# Interface replacements in a minibinder against a Ponticaulis SseB domain protein

## Starting design and its placement

The starting design was a 74-residue minibinder directed at the SseB protein N-terminal domain-containing protein from Ponticaulis. All structures and changes in binding described here were computed, not measured.

Starting design: MRRIPTDIEEFRRLLASGDAKERLLIIAIGFLNGIISEEEAREELRKQGSLEELEREGKSPEDFARYVALALAR

Target (possibly one domain of the protein): MEQLVSVFIPQNQLETDLQAAQADPENFGAFLKKFLLAEVYVPSVTDVEKDPESFRPVLYDKKGEPLMIVFTSKDRAKAVAHIGQFGMPLRVATLVKRMPPGTGLFVNPGESVSFNMSAEGLRRLGQGFY

Modelled complex:
């Protein structure tokens, strides 16, 4: 399996900040602060344009822990298009407040610049950075 | 090469290879991201010699992680 030539080219500031944070842990706090204020694309199994109340996120099972899949740009969501054909942009702070208990996040699955956080991590993030 | 942990294997690798400052950052990031538990964070801070100072101040690993994250942000 060839992943060696996959180059992540940032398309927005959030992606630039995540890439910087992955390269140097001293940048991680600045990234997290901006992440709460950022908008991410959230794939949905259901057609949220016809019925926003029907929103059903694409979940990844990490050893029994459900993680909601989100992307730092819409184009990257093609990685799950086969099961999450629809989606919507959501502010991370809104998402964290409204996520089901016990669900974490998986940002940019399949990309070399990616990030995940458990449900407990998200709870800490929502409480901690103001 | 990624220098923040996204899972326990990365956490352990980064922790083993970092200098003293970086090890504290990795512990805080691992805790904030939910990679390690409060008990695991306490054990790692004890190994760094930091746990006793935090406990004297009445602070938990969660308070430490928030403090480090805020200091890095501002």
């Amino acid at each position: 399996m060839e992943q060696l030539v996959s180059v992540f080219i940032p398309q927005n500031q959030l992606e630039t900040d995540l890439q910087a944070a992955q390269a140097d842990p001293e940048n991680f706090g600045a990234f997290l602060k901006k992440f709460l204020l950022a908008e991410v694309y959230v794939p949905s199994v259901t057609d949220v344009e016809k019925d926003p109340e029907s929103f059903r996120p694409v979940l990844y099972d990490k050893k029994g822990e459900p993680l909601m899949i989100v992307f730092t740009s819409k184009d990257r969501a093609k990685a799950v298009a086969h099961i999450g054909q629809f989606g919507m942009p959501l502010r991370v702070a809104t998402l964290v407040k409204r996520m089901p208990p016990g669900t974490g996040l998986f940002v940019n699955p399949g990309e070399s610049v990616s990030f995940n956080m458990s449900a407990e991590g998200l709870r800490r993030l929502g409480q901690g950075f103001y | 090469m990624r220098r923040i942990p996204t899972d326990i294997e990365e956490f352990r690798r980064l922790l083993a290879s970092g200098d003293a400052k970086e090890r504290l950052l990795i512990i805080a990031i691992g805790f904030l991201n939910g990679i390690i538990s409060e008990e695991e964070a306490r054990e790692e801070l004890r190994k760094q010699g930091s746990l006793e100072e935090l406990e004297r101040e009445g602070k938990s690993p969660e308070d430490f992680a928030r403090y480090v994250a805020l200091a890095l942000a501002r």

The binder's N-terminal loop and helix 2 lay against target Gln22, Pro25, Glu26 and Phe28. Farther along, helix 2 made backbone hydrogen bonds with target Ser118 and Arg124, while helix 5 met target Gly128 and Phe129. Each design was built from and compared with the reference, the best design up to that point.

## The target surface around Pro25 and Phe28

With p.Ile4Val, p.Ile29Glu and p.Ala69Asp, the modelled complex seemed more loosely bound. Binder Ile4 and Ile29 had rested against target Pro25 and Phe28, and binder Ala69 against target Phe129; the variant could not be placed reliably. Carboxylates probably suited these nonpolar surfaces poorly, although no replacement was isolated. The starting design remained the reference.

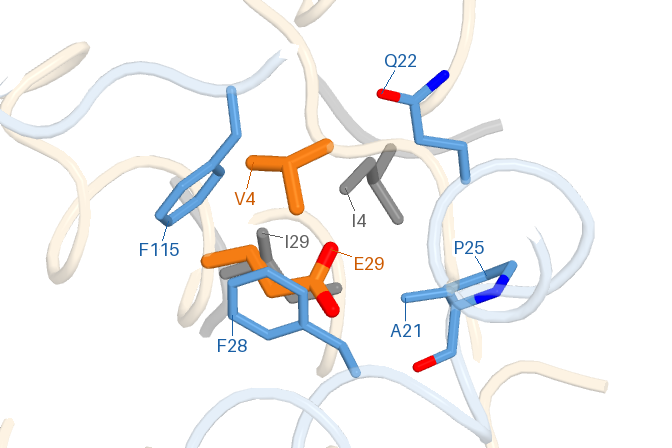
p.Ile4Val and p.Ile29Glu overlaid on the earlier pose near target Gln22, Pro25 and Phe28, with old side chains gray, new ones orange and target residues blue. These views use one predicted model apiece and draw its polar contacts as dashes; the text goes by what most predictions agree on, which may be fewer bonds.

The p.Asn33Lys variant was built from the reference and was predicted to be the stronger binder. Binder Lys33 kept asparagine's backbone hydrogen bond with target Ser118, bonded further to that residue, and reached target Phe28 and Phe115. Lysine's long methylene chain plausibly suited these aromatic rings. This design became the reference.

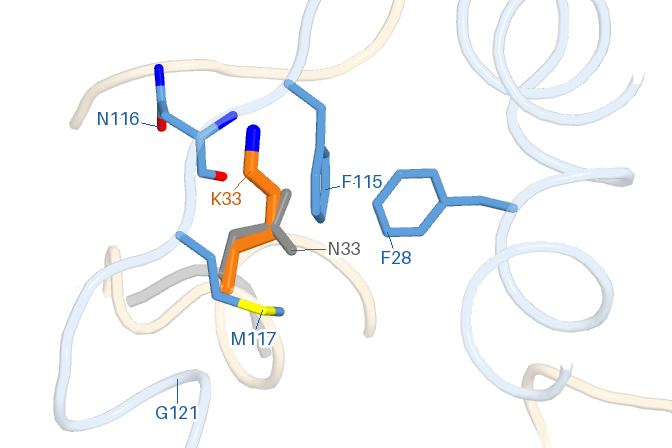
p.Asn33Lys beside target Phe28, Phe115 and Asn116.

For p.Arg2Phe, predicted binding deteriorated sharply relative to the reference, which was retained. Binder Arg2 had only grazed target Gln22, yet the variant had no dependable placement. So slight a contact did not explain the loss.

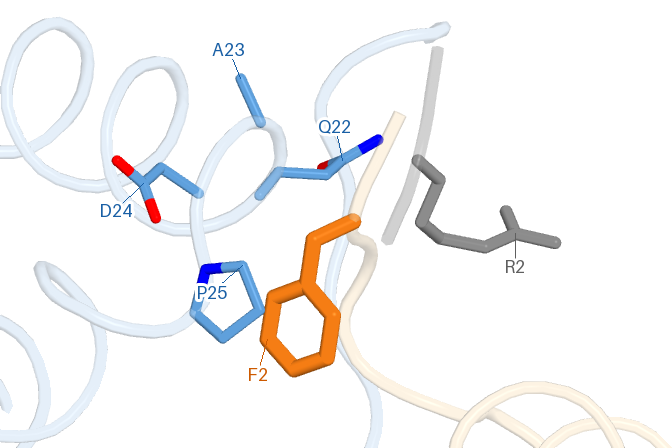
p.Arg2Phe overlaid on the earlier pose near target Gln22 to Pro25.

## Helices 2 and 5 and the neighbouring loops

After p.Lys21Arg, p.Phe31Pro and p.Leu32Ile, the binder was expected to bind far more loosely. Binder Lys21 had formed a salt bridge with target Glu26, binder Phe31 had engaged target Arg124, and binder Leu32 had skimmed the surface around target Leu125. No credible complex emerged, and the set was dropped. Proline may have distorted helix 2, but the effects were not separated.

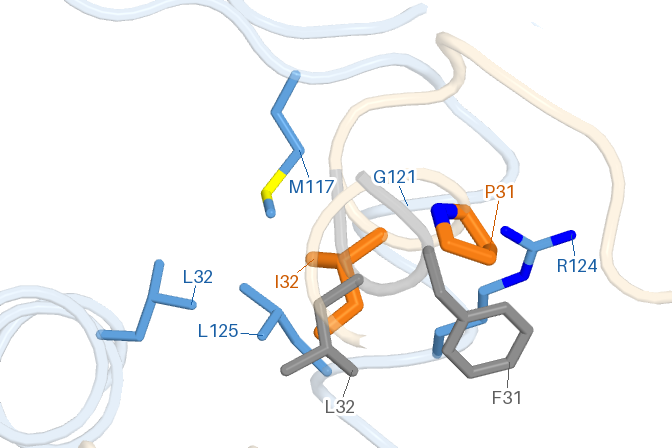
p.Leu32Ile and p.Phe31Pro overlaid on the earlier pose near target Met117, Arg124 and Leu125.

With p.Leu25Val, the computed complex seemed more loosely bound. Binder Leu25 had covered target Pro25 and Glu26, whereas valine scarcely reached the proline, and binder Lys21 lost its salt bridge. The shorter, β-branched side chain probably could not span the gap. Leucine was kept.

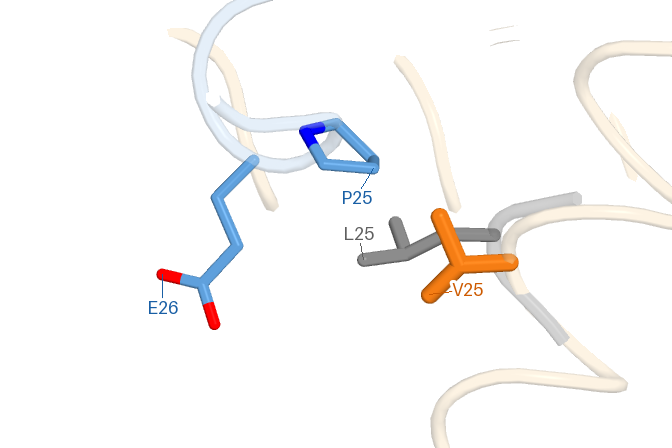
p.Leu25Val beside target Pro25 and Glu26.

The p.Glu62Lys variant was predicted to be neither appreciably stronger nor weaker than the reference. In this binder loop, lysine lay more fully against target Gln127 than glutamate had, while binder Lys33 lost contact with target Phe115. Charge seemed to matter little here, and the reference stood.

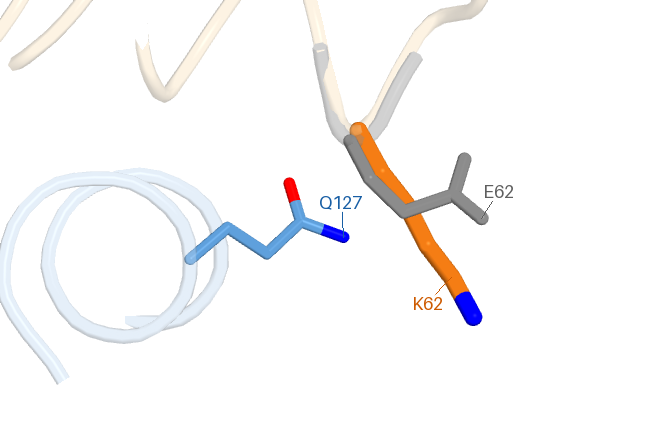
p.Glu62Lys beside target Gln127.

For p.Ala69Glu, modelled binding deteriorated. Binder Ala69, in helix 5, had fitted against target Gly128 and Phe129; glutamate only brushed the glycine. Binder Ala73 and Lys33 also parted from target Phe129 and Phe115, respectively. A larger, charged group probably hindered the helix's close approach, and it was not adopted.

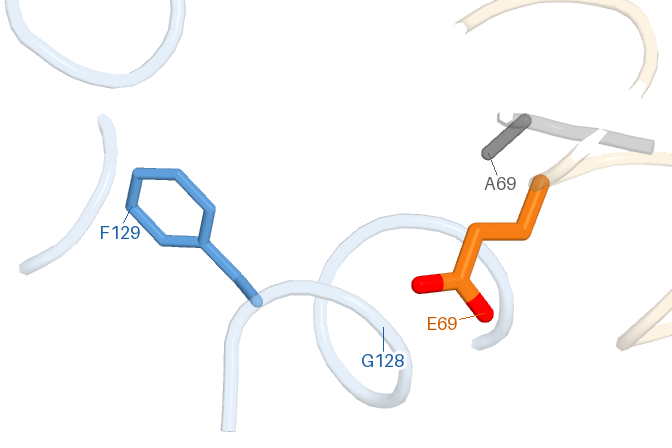
p.Ala69Glu beside target Gly128 and Phe129.

After p.Phe31Ile, the binder was predicted to bind much more loosely. Binder Phe31 had lain against target Arg124 and hydrogen-bonded to it through the backbone, whereas the variant's position was uncertain. Hydrophobicity alone seemed insufficient, perhaps because a flat ring supports arginine better than a branched chain does. Phenylalanine stayed.

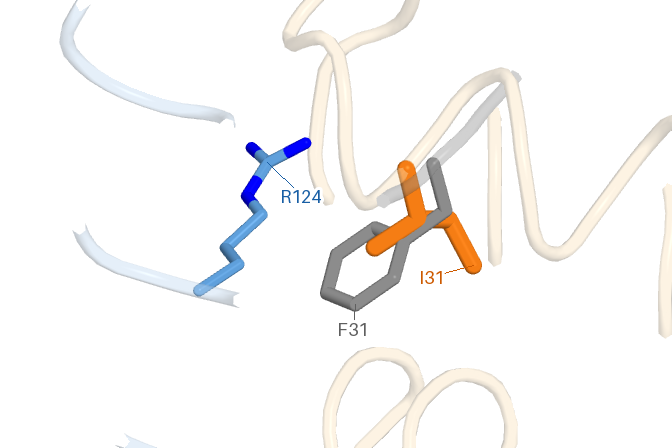
p.Phe31Ile overlaid on the earlier pose beside target Arg124.

With p.Leu32Arg, the modelled complex seemed far more loosely bound. Binder Leu32 had lightly contacted target Leu32, Met117, Gly121, Arg124 and Leu125. The variant gave no trustworthy arrangement and was discarded. Burying a positive charge in this largely nonpolar patch, beside a target arginine, was probably costly.

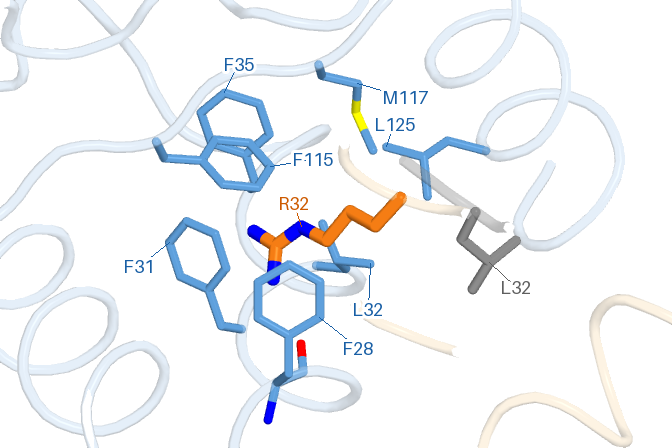
p.Leu32Arg overlaid on the earlier pose near target Phe28, Leu32, Met117 and Leu125.

The p.Ala69Ser variant, built from the same reference, was computed to bind about equally well. Serine preserved alanine's contacts with target Gly128 and Phe129, suggesting that some polarity was tolerated if the side chain stayed small. The reference was unchanged.

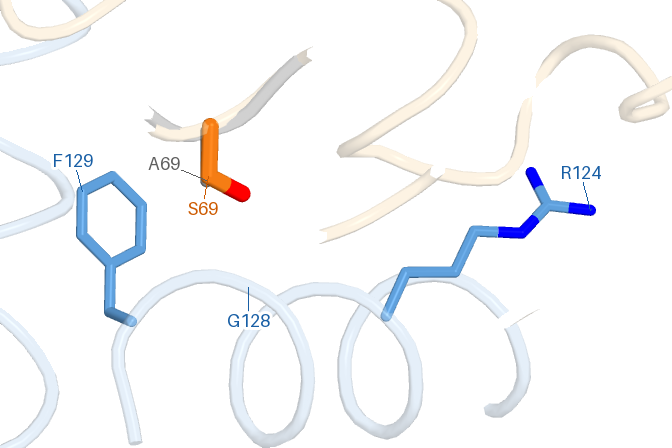
p.Ala69Ser beside target Arg124, Gly128 and Phe129.

For p.Ile26Val, p.Ile36Phe and p.Ala69Gln, predicted binding deteriorated greatly. Binder Ile26 had contacted target Pro25, the backbone of binder Ile36 had bonded to target Arg124, and binder Ala69 had met target Gly128 and Phe129. The variant could not be positioned with confidence, and none of its replacements was kept. Glutamine may have crowded helix 5, though either other change could have contributed.

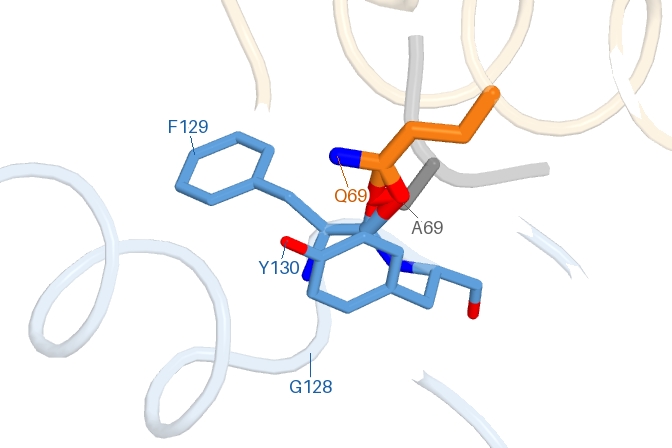
p.Ala69Gln beside target Gly128, Phe129 and Tyr130.

After p.Phe31Asp, the binder was expected to bind far more loosely. Aspartate might in principle have paired with target Arg124, but no reliable complex was obtained. Together with the isoleucine result, this suggested that the broad aromatic surface of binder Phe31 mattered. The reference was retained.

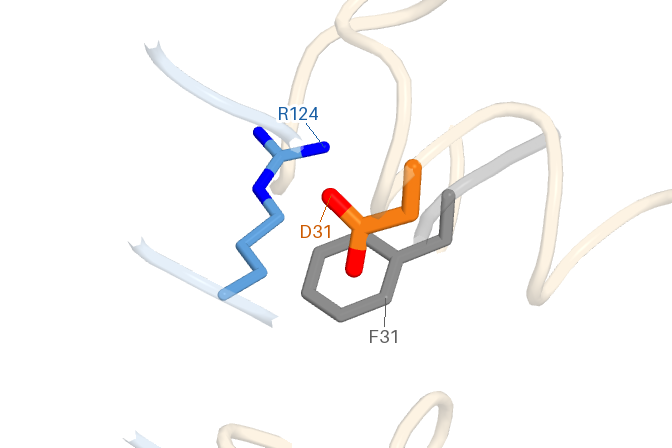
p.Phe31Asp overlaid on the earlier pose beside target Arg124.

## The start of helix 2 and target Glu26

With p.Lys21Arg, the modelled complex seemed more tightly bound. Binder Arg21 kept the salt bridge to target Glu26 without lysine's close packing, and binder Arg3 gained contact with target Ala23. The guanidinium group may have offered better geometry for the carboxylate. This design became the reference, and its result pointed to the changes at binder positions 31 and 32 as the likelier cause of the earlier combined loss.

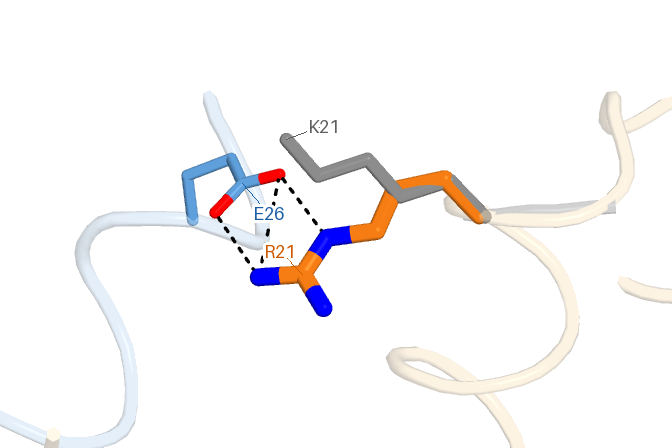
p.Lys21Arg beside target Glu26.

The p.Glu22Pro variant was built from the new reference and was predicted to be much the weaker binder. Binder Glu22 had only brushed target Pro25; proline made no lasting contact, and the whole binder shifted. Binder Arg3 and Phe31 lost their hydrogen bonds to target Gln22 and Arg124, and new contacts with target Ser118, Glu120 and Gly121 did not compensate. Proline's backbone constraint probably altered how helix 2 sat. It was not carried forward.

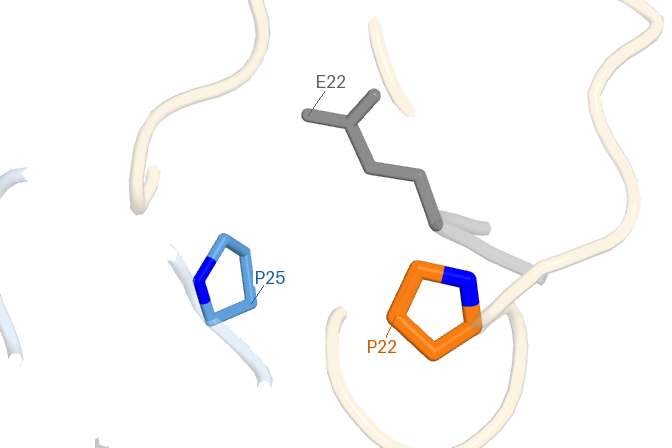
p.Glu22Pro beside target Pro25.

For p.Arg21His, p.Leu25Asn and p.Ile29Met, computed binding deteriorated steeply. The original residues had together covered target Pro25, Glu26 and Phe28, and the variant found no convincing placement. Mostly neutral histidine and polar asparagine plausibly sacrificed the salt bridge and nonpolar packing, but individual effects were unresolved. The reference stood.

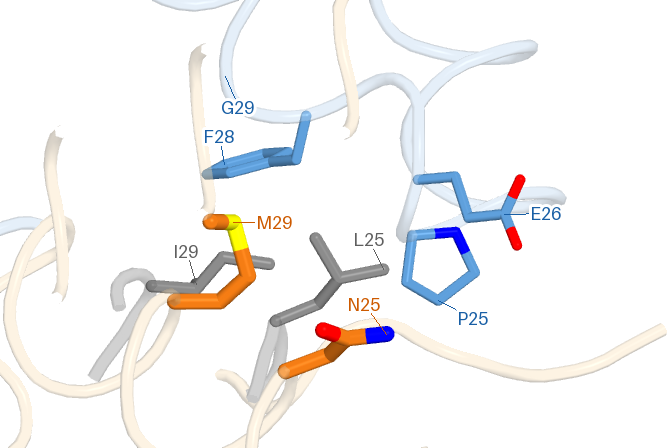
p.Leu25Asn and p.Ile29Met beside target Pro25, Glu26 and Phe28.

## The target's C-terminal strand and helix

After p.Glu62Ala, the binder was expected to bind much as before. Alanine gave up glutamate's contact with target Gln127, and binder Ala69 lost contact with target Phe129. As with lysine, the result suggested that binder position 62 contributed little. Glutamate was kept.

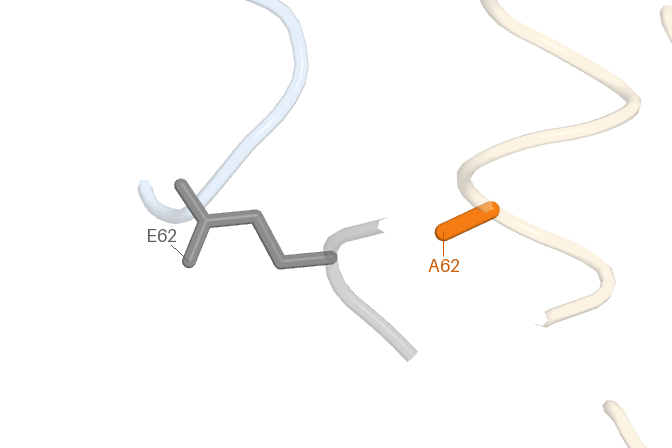
p.Glu62Ala, with the old binder overlaid on the new pose and no target residue near enough to draw.

With p.Leu25Val, p.Ile29Leu and p.Lys33Asp, the modelled complex seemed far more loosely bound. Binder Leu25 and Ile29 had flanked target Pro25, while binder Lys33 had engaged target Phe28, Phe115, Asn116 and Ser118. The variant's arrangement was indeterminate, and it was set aside. Valine had already been unfavorable alone and aspartate lacked lysine's reach, but the loss could not be apportioned.

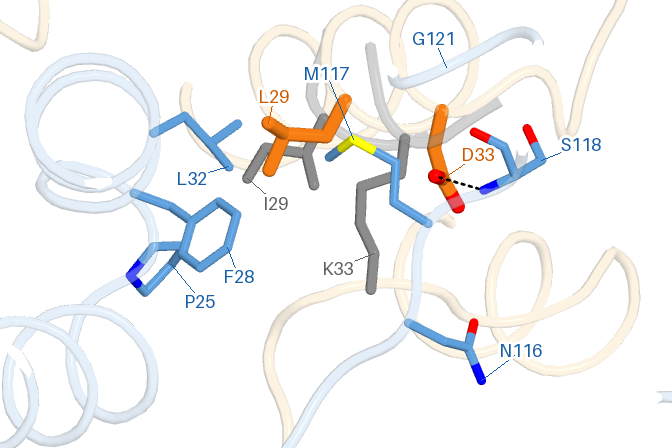
p.Lys33Asp and p.Ile29Leu near target Pro25, Phe28, Asn116 and Ser118.

The variant combining p.Arg2Phe, p.Leu32Phe and p.Tyr67Leu was predicted to be a far stronger binder than the reference, which it replaced. Where leucine had made only glancing contact, binder Phe32 sat against target Leu32, Arg124, Leu125, Gly128 and Phe129. Binder position 2 exchanged a hydrogen bond to target Ser114 for contact with target Pro25, while binder position 67 had no persistent target contact before or after. Binder Ala65 and Leu72 gained target Gln127 and Phe129, although binder Arg3 and Ile4 lost contacts along target Gln22 to Pro25. Better filling of the nonpolar patch by binder Phe32 was a plausible explanation, but it was not tested alone, and p.Arg2Phe by itself had been strongly unfavorable in an earlier background.

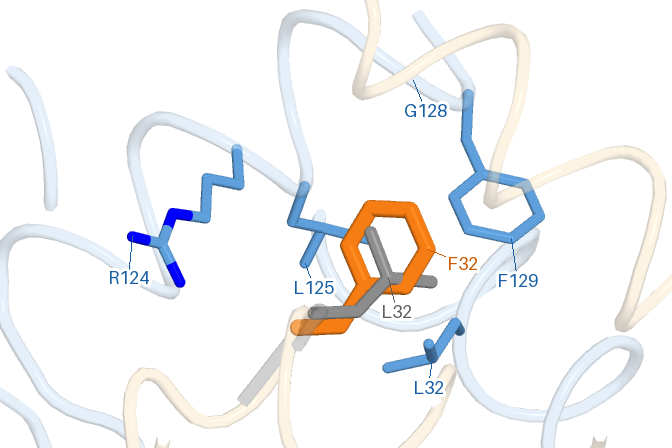
p.Leu32Phe among target Leu32, Arg124, Leu125, Gly128 and Phe129.

## The interface as a whole

The best design overall carried p.Arg2Phe, p.Lys21Arg, p.Leu32Phe, p.Asn33Lys and p.Tyr67Leu. Its interface was modelled with confidence, and its predicted binding far exceeded that of the starting design.

Final design: MFRIPTDIEEFRRLLASGDARERLLIIAIGFFKGIISEEEAREELRKQGSLEELEREGKSPEDFARLVALALAR

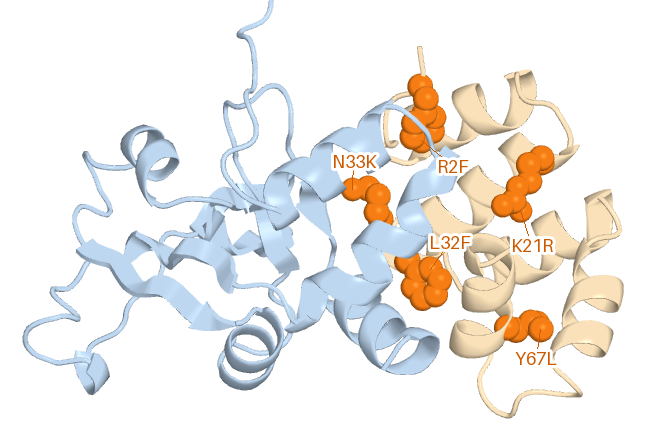
The final complex, with the target pale blue, the binder pale orange and side chains that differ from the start as orange spheres.

The predictions favored an interface carried by binder helix 2: arginine at position 21 for target Glu26, leucine at 25 over target Pro25, phenylalanine at 31 against target Arg124, and lysine at 33 along target Phe115 to Ser118. Isoleucine at binder positions 4 and 29, against target Phe28, and phenylalanine at binder position 32, near target Leu125 and Phe129, were supported only by combined replacements. In helix 5, position 69 favored a small residue, alanine or serine, facing target Gly128 and Phe129, whereas binder loop position 62 was permissive.

In the binder, the predictions disfavored proline at position 22, shortening to valine at 25, loss of the ring at 31, positive charge at 32 and a larger acidic side chain at 69. Phenylalanine at position 2 was favored only as part of the final combination.